The target is a barstar (barnase inhibitor) domain-containing protein from an Elusimicrobiota bacterium.

Target sequence: MIFIMNDNFLATPLPPDIADMTVFEAAAISASARRAGFAVFELDGAGMKAKPALMEHIARSLAFPGDFGENWDALIDYLGDMANFHKNNKILILIGAAAEIAGSDPALYSELRNVCGLACNNAREWSKGAVILKFIFIS

Starting nanobody, numbered sequentially: QVQLVESGGGLVQAGGSLRLSCAASGSLSKFSLVGWYRQAPGKQRELVAAIYSGGRADYADSVKGRFTLSRDNAKNTVYLQMNSLKPEDTAVYYCNVPGMPEYWGQGTQVTVSS

Predicted starting complex, target first:
């Protein structure tokens, strides 16, 4: 399963946009992504247990421009524009210890997942399929 | 810039123990995830254990129960205690901090004789 998921998940801008896996599965996918030219970013779910902390952590870790308005609509837009910020059409974002977010605030976790999906859809549509944006939530 | 320096590798008989260290130098005061990989001759590098900043550790099935990962954040150092070593554990062990950029140590050899 992980082998098949590696090949298909990273190879297309089309869904699925989000995957859930162990750190060991994510390590294999990260190695493949780097070989395929992806920019691979790591987020720490332990620092994302409340909305203000989540916004600050993501903005810093992904090097968002300084005009980021820390709200969900802005986050969708900035995540969708990651390829432009980083001059790379292949972006993989790993959210480590994601179970700590879900355990602390299930509604926040659900909102984050929805935001990630919307961002991937925007990245795909804005680039006419040239950008691949994917998220992995590591349990 | 961060450098990762592994130490503690060596030759040990099957059933023995070794303790590996990974010391970070530079500005890695807040490293959130450290992985230990190993690469046996002729094999691909594989993740065997990972530890988060809060101390939660995950282990590959092949080492669970035998290896214990811990970290000392004040010293920017991660320790891999390897017990009940088997010849199959023979490999170069690498410390890794994933992310952008990714950091790797130069590796430390562990050889387990039967």
């Amino acid at each position: 399963m992980i082998f098949i998921m590696n090949d298909n998940f990273l190879a297309t801008p089309l869904p699925p946009d989000i995957a859930d896996m162990t750190v060991f599965e994510a390590a294999a996918i990260s190695a493949s992504a780097r070989r395929a030219g992806f920019a691979v970013f790591e987020l720490d779910g332990a620092g994302m247990k409340a909305k203000p902390a989540l916004m600050e952590h993501i903005a810093r870790s992904l090097a968002f421009p300084g005009d980021f308005g820390e709200n969900w609509d802005a986050l969708i837009d900035y995540l969708g524009d990651m390829a432009n910020f980083h001059k790379n059409n292949k972006i993989l974002i790993l959210i480590g210890a994601a179970a700590e977010i879900a355990g602390s605030d299930p509604a926040l976790y659900s909102e984050l997942r929805n935001v990630c999906g919307l961002a991937c859809n925007n990245a795909r549509e804005w680039s006419k399929g040239a950008v691949i944006l994917k998220f992995i939530f590591i349990s | 810039q961060v450098q990762l320096v592994e130490s503690g590798g060596g030759l040990v008989q099957a059933g023995g123990s070794l303790r590996l260290s990974c010391a970070a130098s530079g500005s890695l005061s807040k490293f959130s995830l450290v992985g230990w990989y190993r690469q046996a001759p002729g094999k691909q590098r594989e993740l065997v254990a990972a530890i988060y900043s809060g101390g939660r550790a995950d282990y590959a099935d092949s080492v669970k129960g035998r290896f214990t990962l811990s970290r000392d954040n004040a010293k920017n150092t991660v320790y891999l205690q390897m017990n009940s070593l088997k010849p199959e554990d023979t490999a170069v062990y690498y410390c890794n901090v994933p992310g952008m950029p990714e950091y790797w140590g130069q590796g430390t050899q562990v050889t387990v004789s039967s």

All structures and binding outcomes here are computed predictions, and none comes from an assay.

## Step 1: Positions 33 and 98

Swapping the binder's L to Y at position 33 (CDR1) and P to R at position 98 (CDR3) is predicted to diminish binding sharply. Both old residues only graze target E42. Both new ones pack against it, and R98 adds a salt bridge, but their bulk may cost more than the charge pair returns. The starting design remains the current lead.

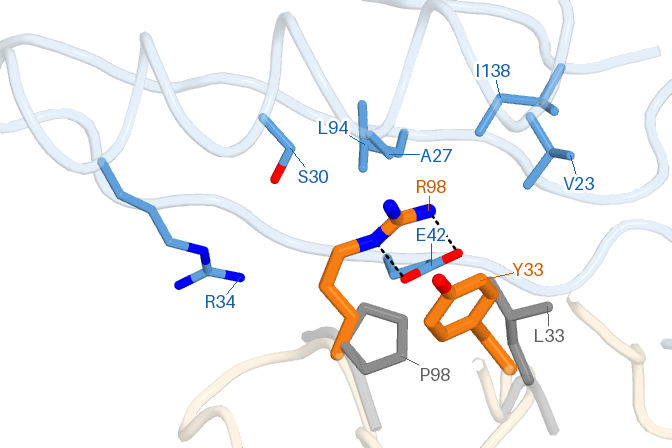
P to R at position 98 and L to Y at position 33, with old side chains gray, new ones orange and target residues, including V23, R34 and E42, blue. Dashes in these pictures mark polar contacts in a single prediction; the text follows the consensus of the predictions, so the two can differ.

## Step 2: Position 98

On its own, P to M at position 98 underperforms in silico. Methionine reaches target V23, A26 and A27, but binder M100 and E102 lose their packing on target F41 and R34. A long side chain here seems to displace the rest of CDR3.

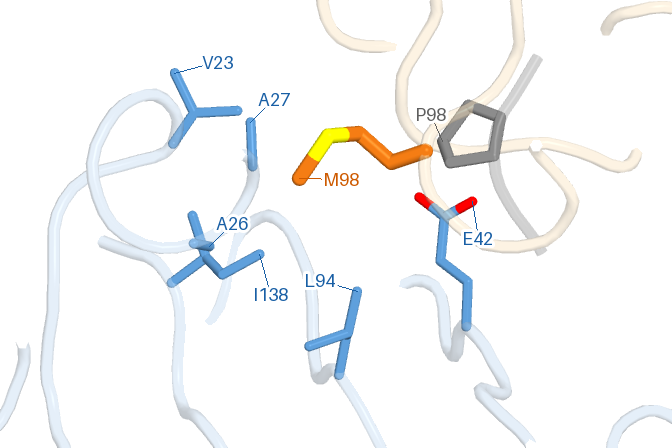
P to M at position 98, near target V23, A26, A27 and E42.

## Step 3: Position 99

G to Y at position 99 is computed to be unfavorable. The backbone keeps its hydrogen bond to target R34, and the ring meets target E42 and L94. However, binder M100 leaves target F41 and binder E102 loses its salt bridge to R34, apparently a poor exchange.

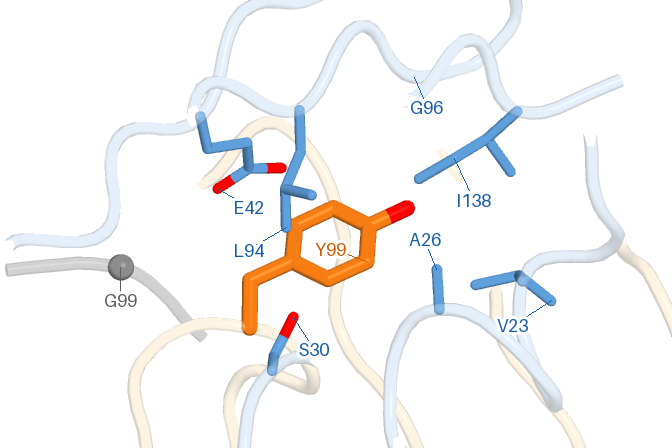
G to Y at position 99 near target E42 and L94, with the old binder laid onto the new pose.

## Step 4: Position 52

In CDR2, Y to R at position 52 is predicted to be very damaging. Tyrosine lies against target G96 and A97, whereas the arginine variant cannot be placed reliably. A flat ring probably covers these small residues better than a flexible, charged chain.

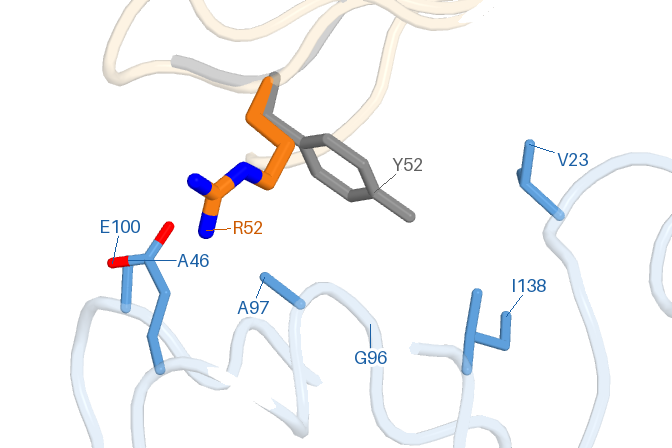
Y to R at position 52, overlaid on the earlier pose near target G96 and A97.

## Step 5: Positions 58 and 100

Together, D to F at position 58 and M to F at position 100 are predicted to diminish binding. In CDR2, F58 keeps target V23 and F24 and adds S139, while F100 keeps target A39 and F41 and adds a backbone hydrogen bond to V40. Binder R56 loses its hydrogen bond to target S139, but the contacts do not clearly explain the decline.

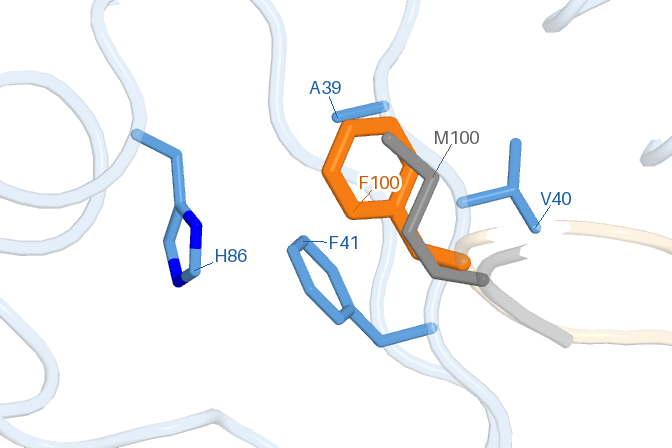
M to F at position 100, beside target A39, V40 and F41.

## Step 6: Positions 32 and 59

S to A at position 32 with Y to L at position 59 is predicted to be advantageous, and both swaps enter the current lead. In CDR1, alanine rests on target D44 as serine does; in CDR2, leucine only brushes target F24, like tyrosine. These unchanged contacts reveal neither the cause nor the swap responsible.

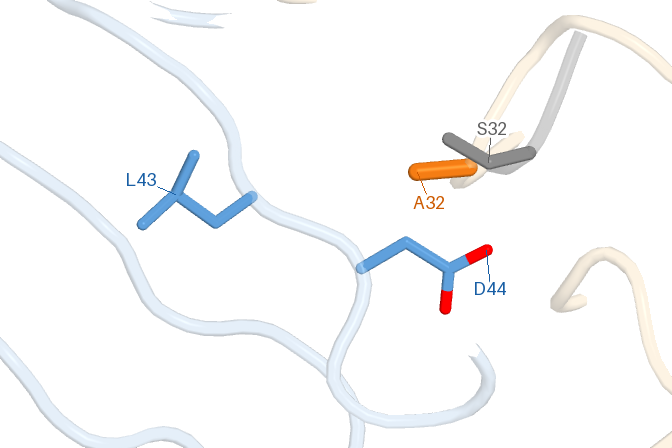
S to A at position 32, beside target L43 and D44.

## Step 7: Positions 52 and 98

Combining Y to K at position 52 with P to A at position 98 is computed to be highly unfavorable. The old residues pack on target G96 and A97, and on E42, respectively; the variant has no dependable pose. Losing the ring could suffice, as in step 4, so alanine's effect is unknown.

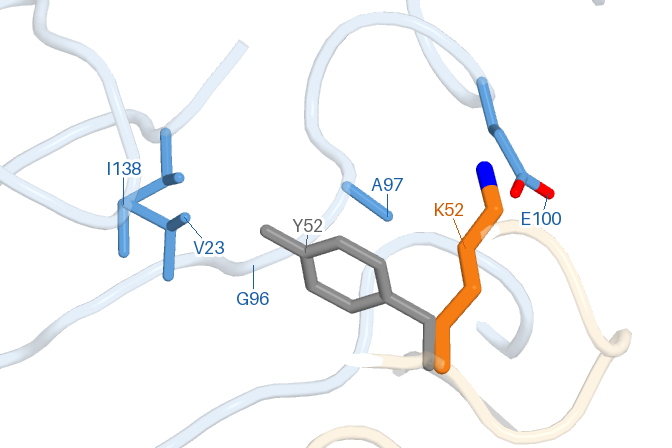
Y to K at position 52, overlaid on the earlier pose near target G96 and A97.

## Step 8: Positions 50 and 56

The CDR2 pair A to L at position 50 and R to Y at position 56 greatly underperforms in silico. In the current lead, A50 sits against target V23 and R56 hydrogen-bonds to the backbone of target S139. No convincing complex emerges afterward. Leucine may crowd V23, though either swap could be responsible.

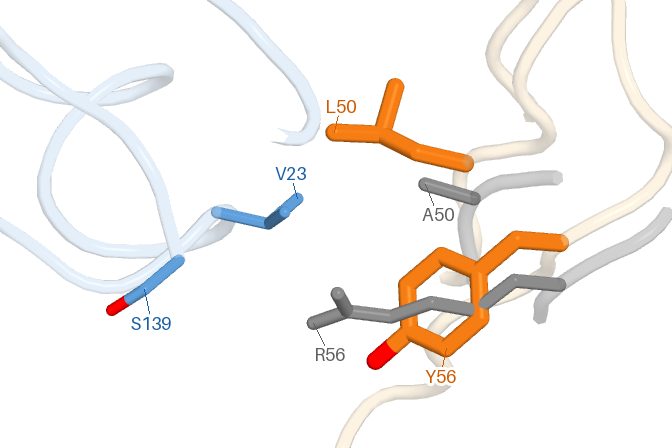
A to L at position 50 and R to Y at position 56, with target V23 and S139.

## Step 9: Positions 58 and 98

D to Y at position 58 plus P to S at position 98 is predicted to boost binding, and both are carried forward. Y58 retains target V23 and F24, a nonpolar patch that should suit a ring better than a carboxylate, and reaches S139. S98 gives target E42 a hydrogen bond that proline cannot donate.

Binder A32 and L33 also gain packing around target E42, while binder A50, Y52 and R56 lose contacts with target V23, A97 and S139, respectively. The credit belongs to the pair.

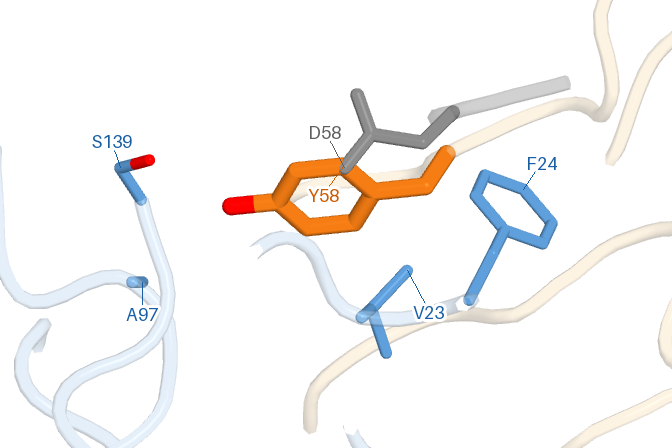
D to Y at position 58, near target V23, F24 and S139.

## Step 10: Positions 50 and 99

Swapping A to S at position 50 and G to D at position 99 is predicted to be severely damaging. Beforehand, A50 skims target V23 and the G99 backbone bonds to target R34; afterward, the binder's placement is uncertain. Position 99 may need glycine's flexibility, and aspartate could also repel target E42.

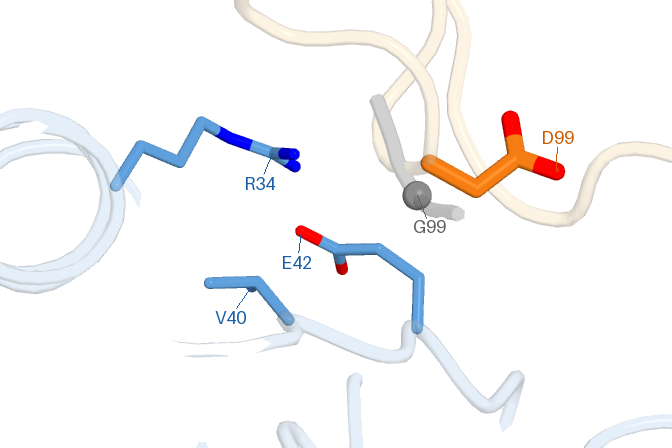
G to D at position 99, overlaid on the earlier pose near target R34, V40 and E42.

## Step 11: Position 101

P to A at position 101 is computed to be favorable and joins the current lead. Neither residue touches the target steadily, so removing proline presumably lets CDR3 settle differently. Binder Y52 gains packing and a hydrogen bond with target E42, and binder R56 meets target A97. Meanwhile, binder G99 loses its bond to target R34, and M100 leaves target A39.

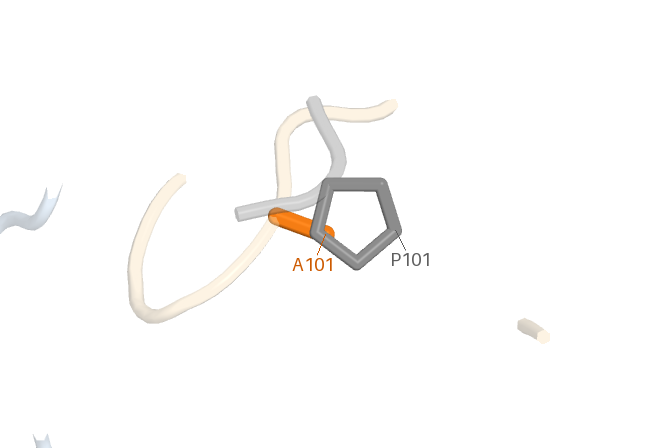
P to A at position 101, with no target residue close enough to draw.

## Step 12: Positions 52 and 54

Y to F at position 52 with G to D at position 54 is predicted to diminish binding greatly. No reliable pose remains. Phenylalanine lacks the hydroxyl that likely bonds to target E42, and aspartate brings negative charge toward target D44, the partner of the G54 backbone. Either could account for the loss.

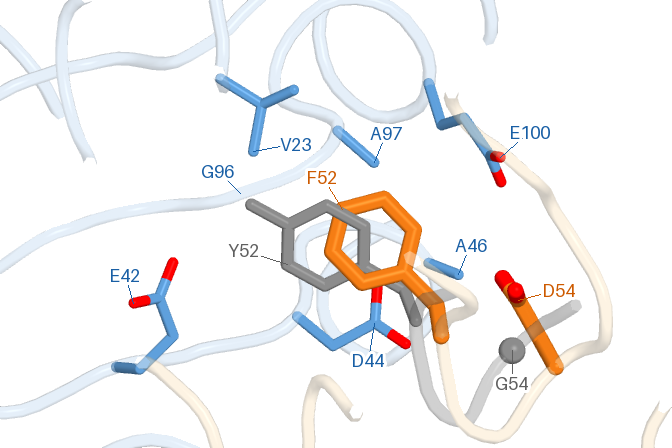
Y to F at position 52 and G to D at position 54, overlaid on the earlier pose near target E42 and D44.

## Step 13: Positions 32 and 53

A to D at position 32 and S to D at position 53 are together computed to be strongly unfavorable. Binder A32 packs against target E42 and L43, and S53 hydrogen-bonds to target D44. The variant finds no clear placement, plausibly because this acidic strand repels the added carboxylates.

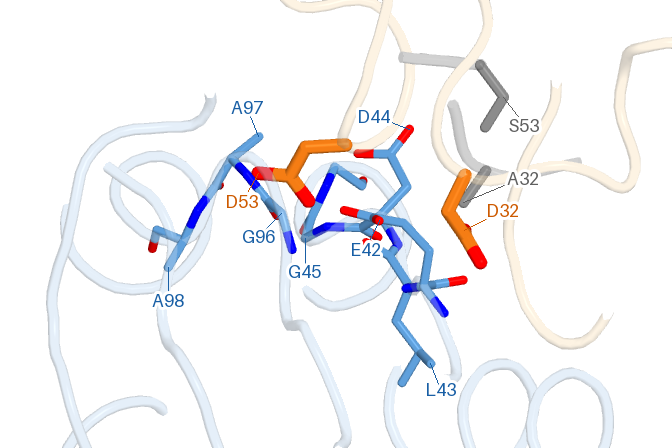
A to D at position 32 and S to D at position 53, overlaid on the earlier pose near target E42, L43 and D44.

## Step 14: Positions 100 and 102

With M to Y at position 100 and E to Q at position 102, the binder underperforms badly in silico. M100 nestles among target F41, S61 and A63, and E102 forms a salt bridge with target R34. The new pose is unresolved, but glutamine lacks the charge for that bridge, and tyrosine may fit poorly.

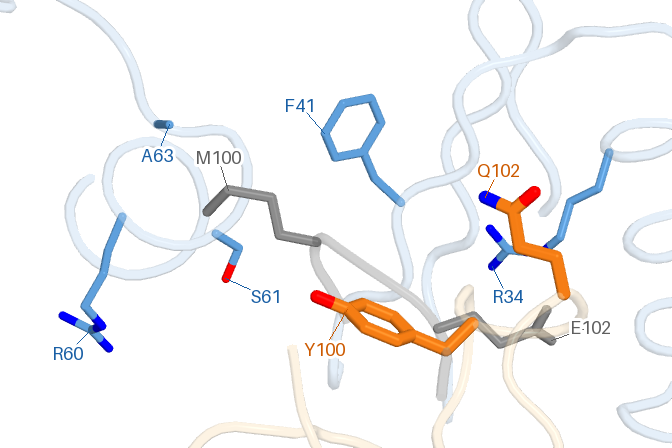
M to Y at position 100 and E to Q at position 102, overlaid on the earlier pose near target R34, F41 and S61.

## Step 15: Positions 33 and 100

L to R at position 33 with M to F at position 100 is predicted to be damaging. R33 keeps leucine's contact with target E42 and adds a salt bridge, but F100 only grazes target V40, F41 and S61. Losing methionine's closer fit may outweigh the new charge pair.

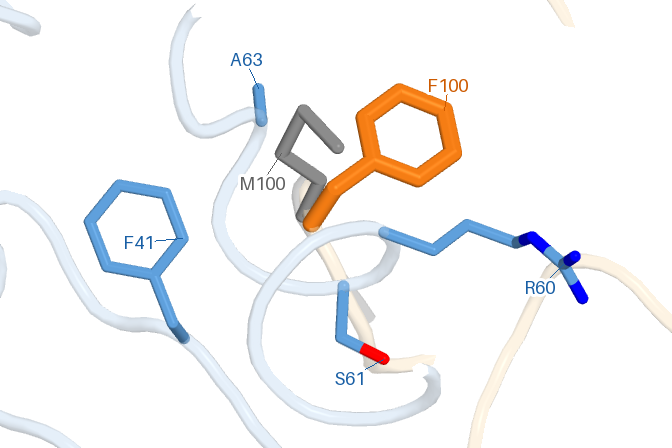
M to F at position 100, near target F41, S61 and A63.

## Step 16: Positions 52 and 100

Pairing Y to L at position 52 with M to V at position 100 is predicted to diminish binding steeply. Y52 spans target V23, E42, D44 and G96, while M100 reaches target F41, S61 and A63. The smaller replacements yield no trustworthy complex, suggesting that hydrophobicity alone is insufficient.

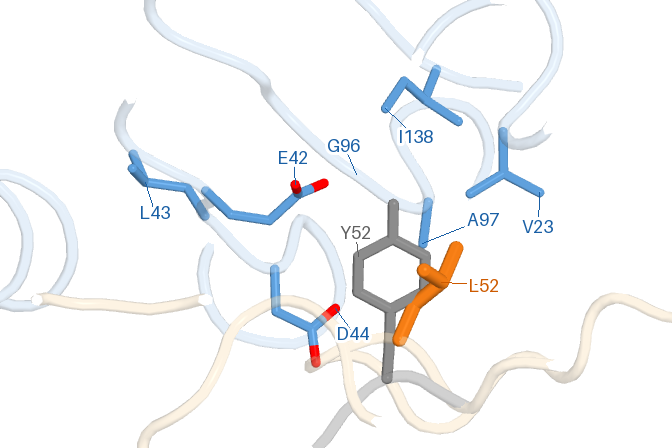
Y to L at position 52, overlaid on the earlier pose near target V23, E42, D44 and G96.

## Step 17: Position 99

Repeated on the current lead, G to Y at position 99 is computed to be very unfavorable. Glycine's backbone hydrogen bond with target E42 gives way to packing on target S61, a contact that binder M100 loses. As in step 3, the ring appears to disturb its neighbor.

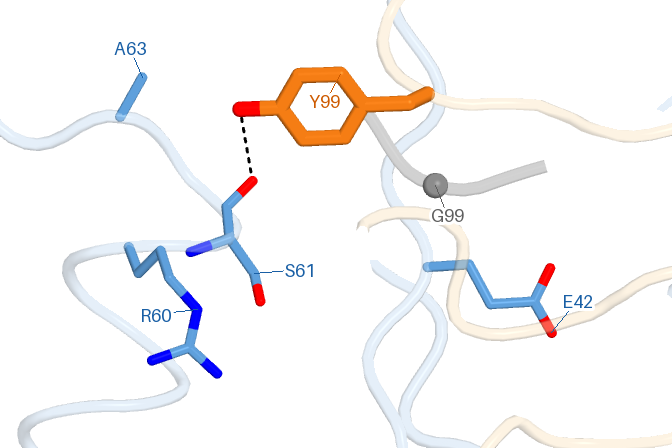
G to Y at position 99, near target E42 and S61.

## Step 18: Position 59

L to I at position 59 is predicted to be highly damaging. Leucine scarcely reaches target F24, yet the isoleucine variant has no credible pose. The contacts do not explain so large an effect.

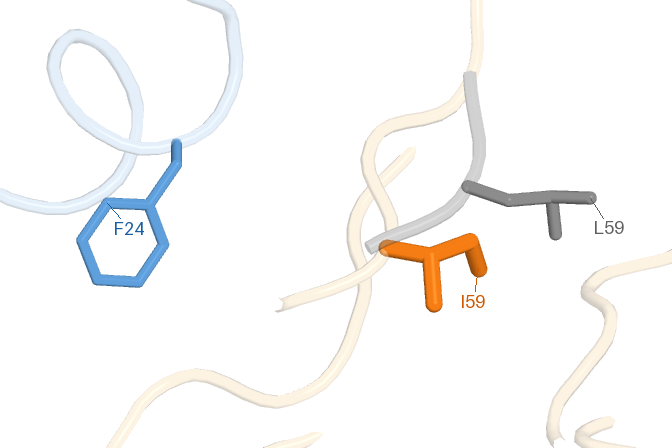
L to I at position 59, near target F24.

## The resulting design

The best design is that of step 11, which far outperforms the start in silico. It carries A32, Y58, L59, S98 and A101.

Final sequence: QVQLVESGGGLVQAGGSLRLSCAASGSLSKFALVGWYRQAPGKQRELVAAIYSGGRAYLADSVKGRFTLSRDNAKNTVYLQMNSLKPEDTAVYYCNVSGMAEYWGQGTQVTVSS

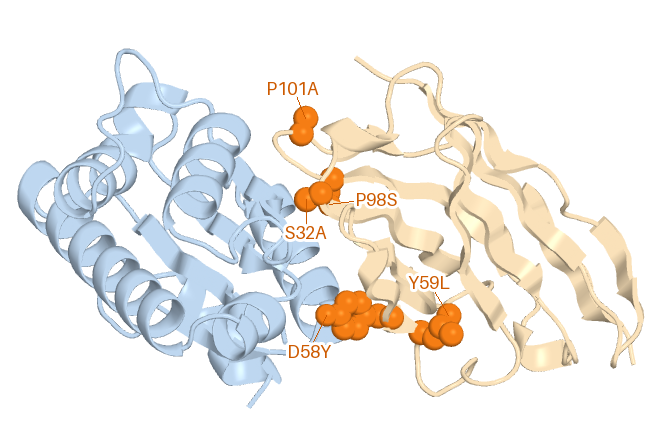
The final complex, with the target pale blue, the binder pale orange and side chains that differ from the start as orange spheres.

The predictions favor a binder that meets the target's acidic E42 and D44 with neutral hydrogen-bond donors, namely Y52, S53, S98 and the backbones of G54 and G99, while A32 and L33 pack alongside. Binder L47, Y58 and A60 cover the nonpolar helix around target F24. Flexible M100 lies against target F41, and binder E102 and R56 pair with target R34 and E100. Alanine is preferred to proline at binder position 101, and leucine to isoleucine at 59.

They disfavor replacing binder Y52 or G99 and placing long side chains at 98. On the weaker evidence of paired swaps, they also disfavor rings at 100 and new acidic residues facing the target's acidic strand.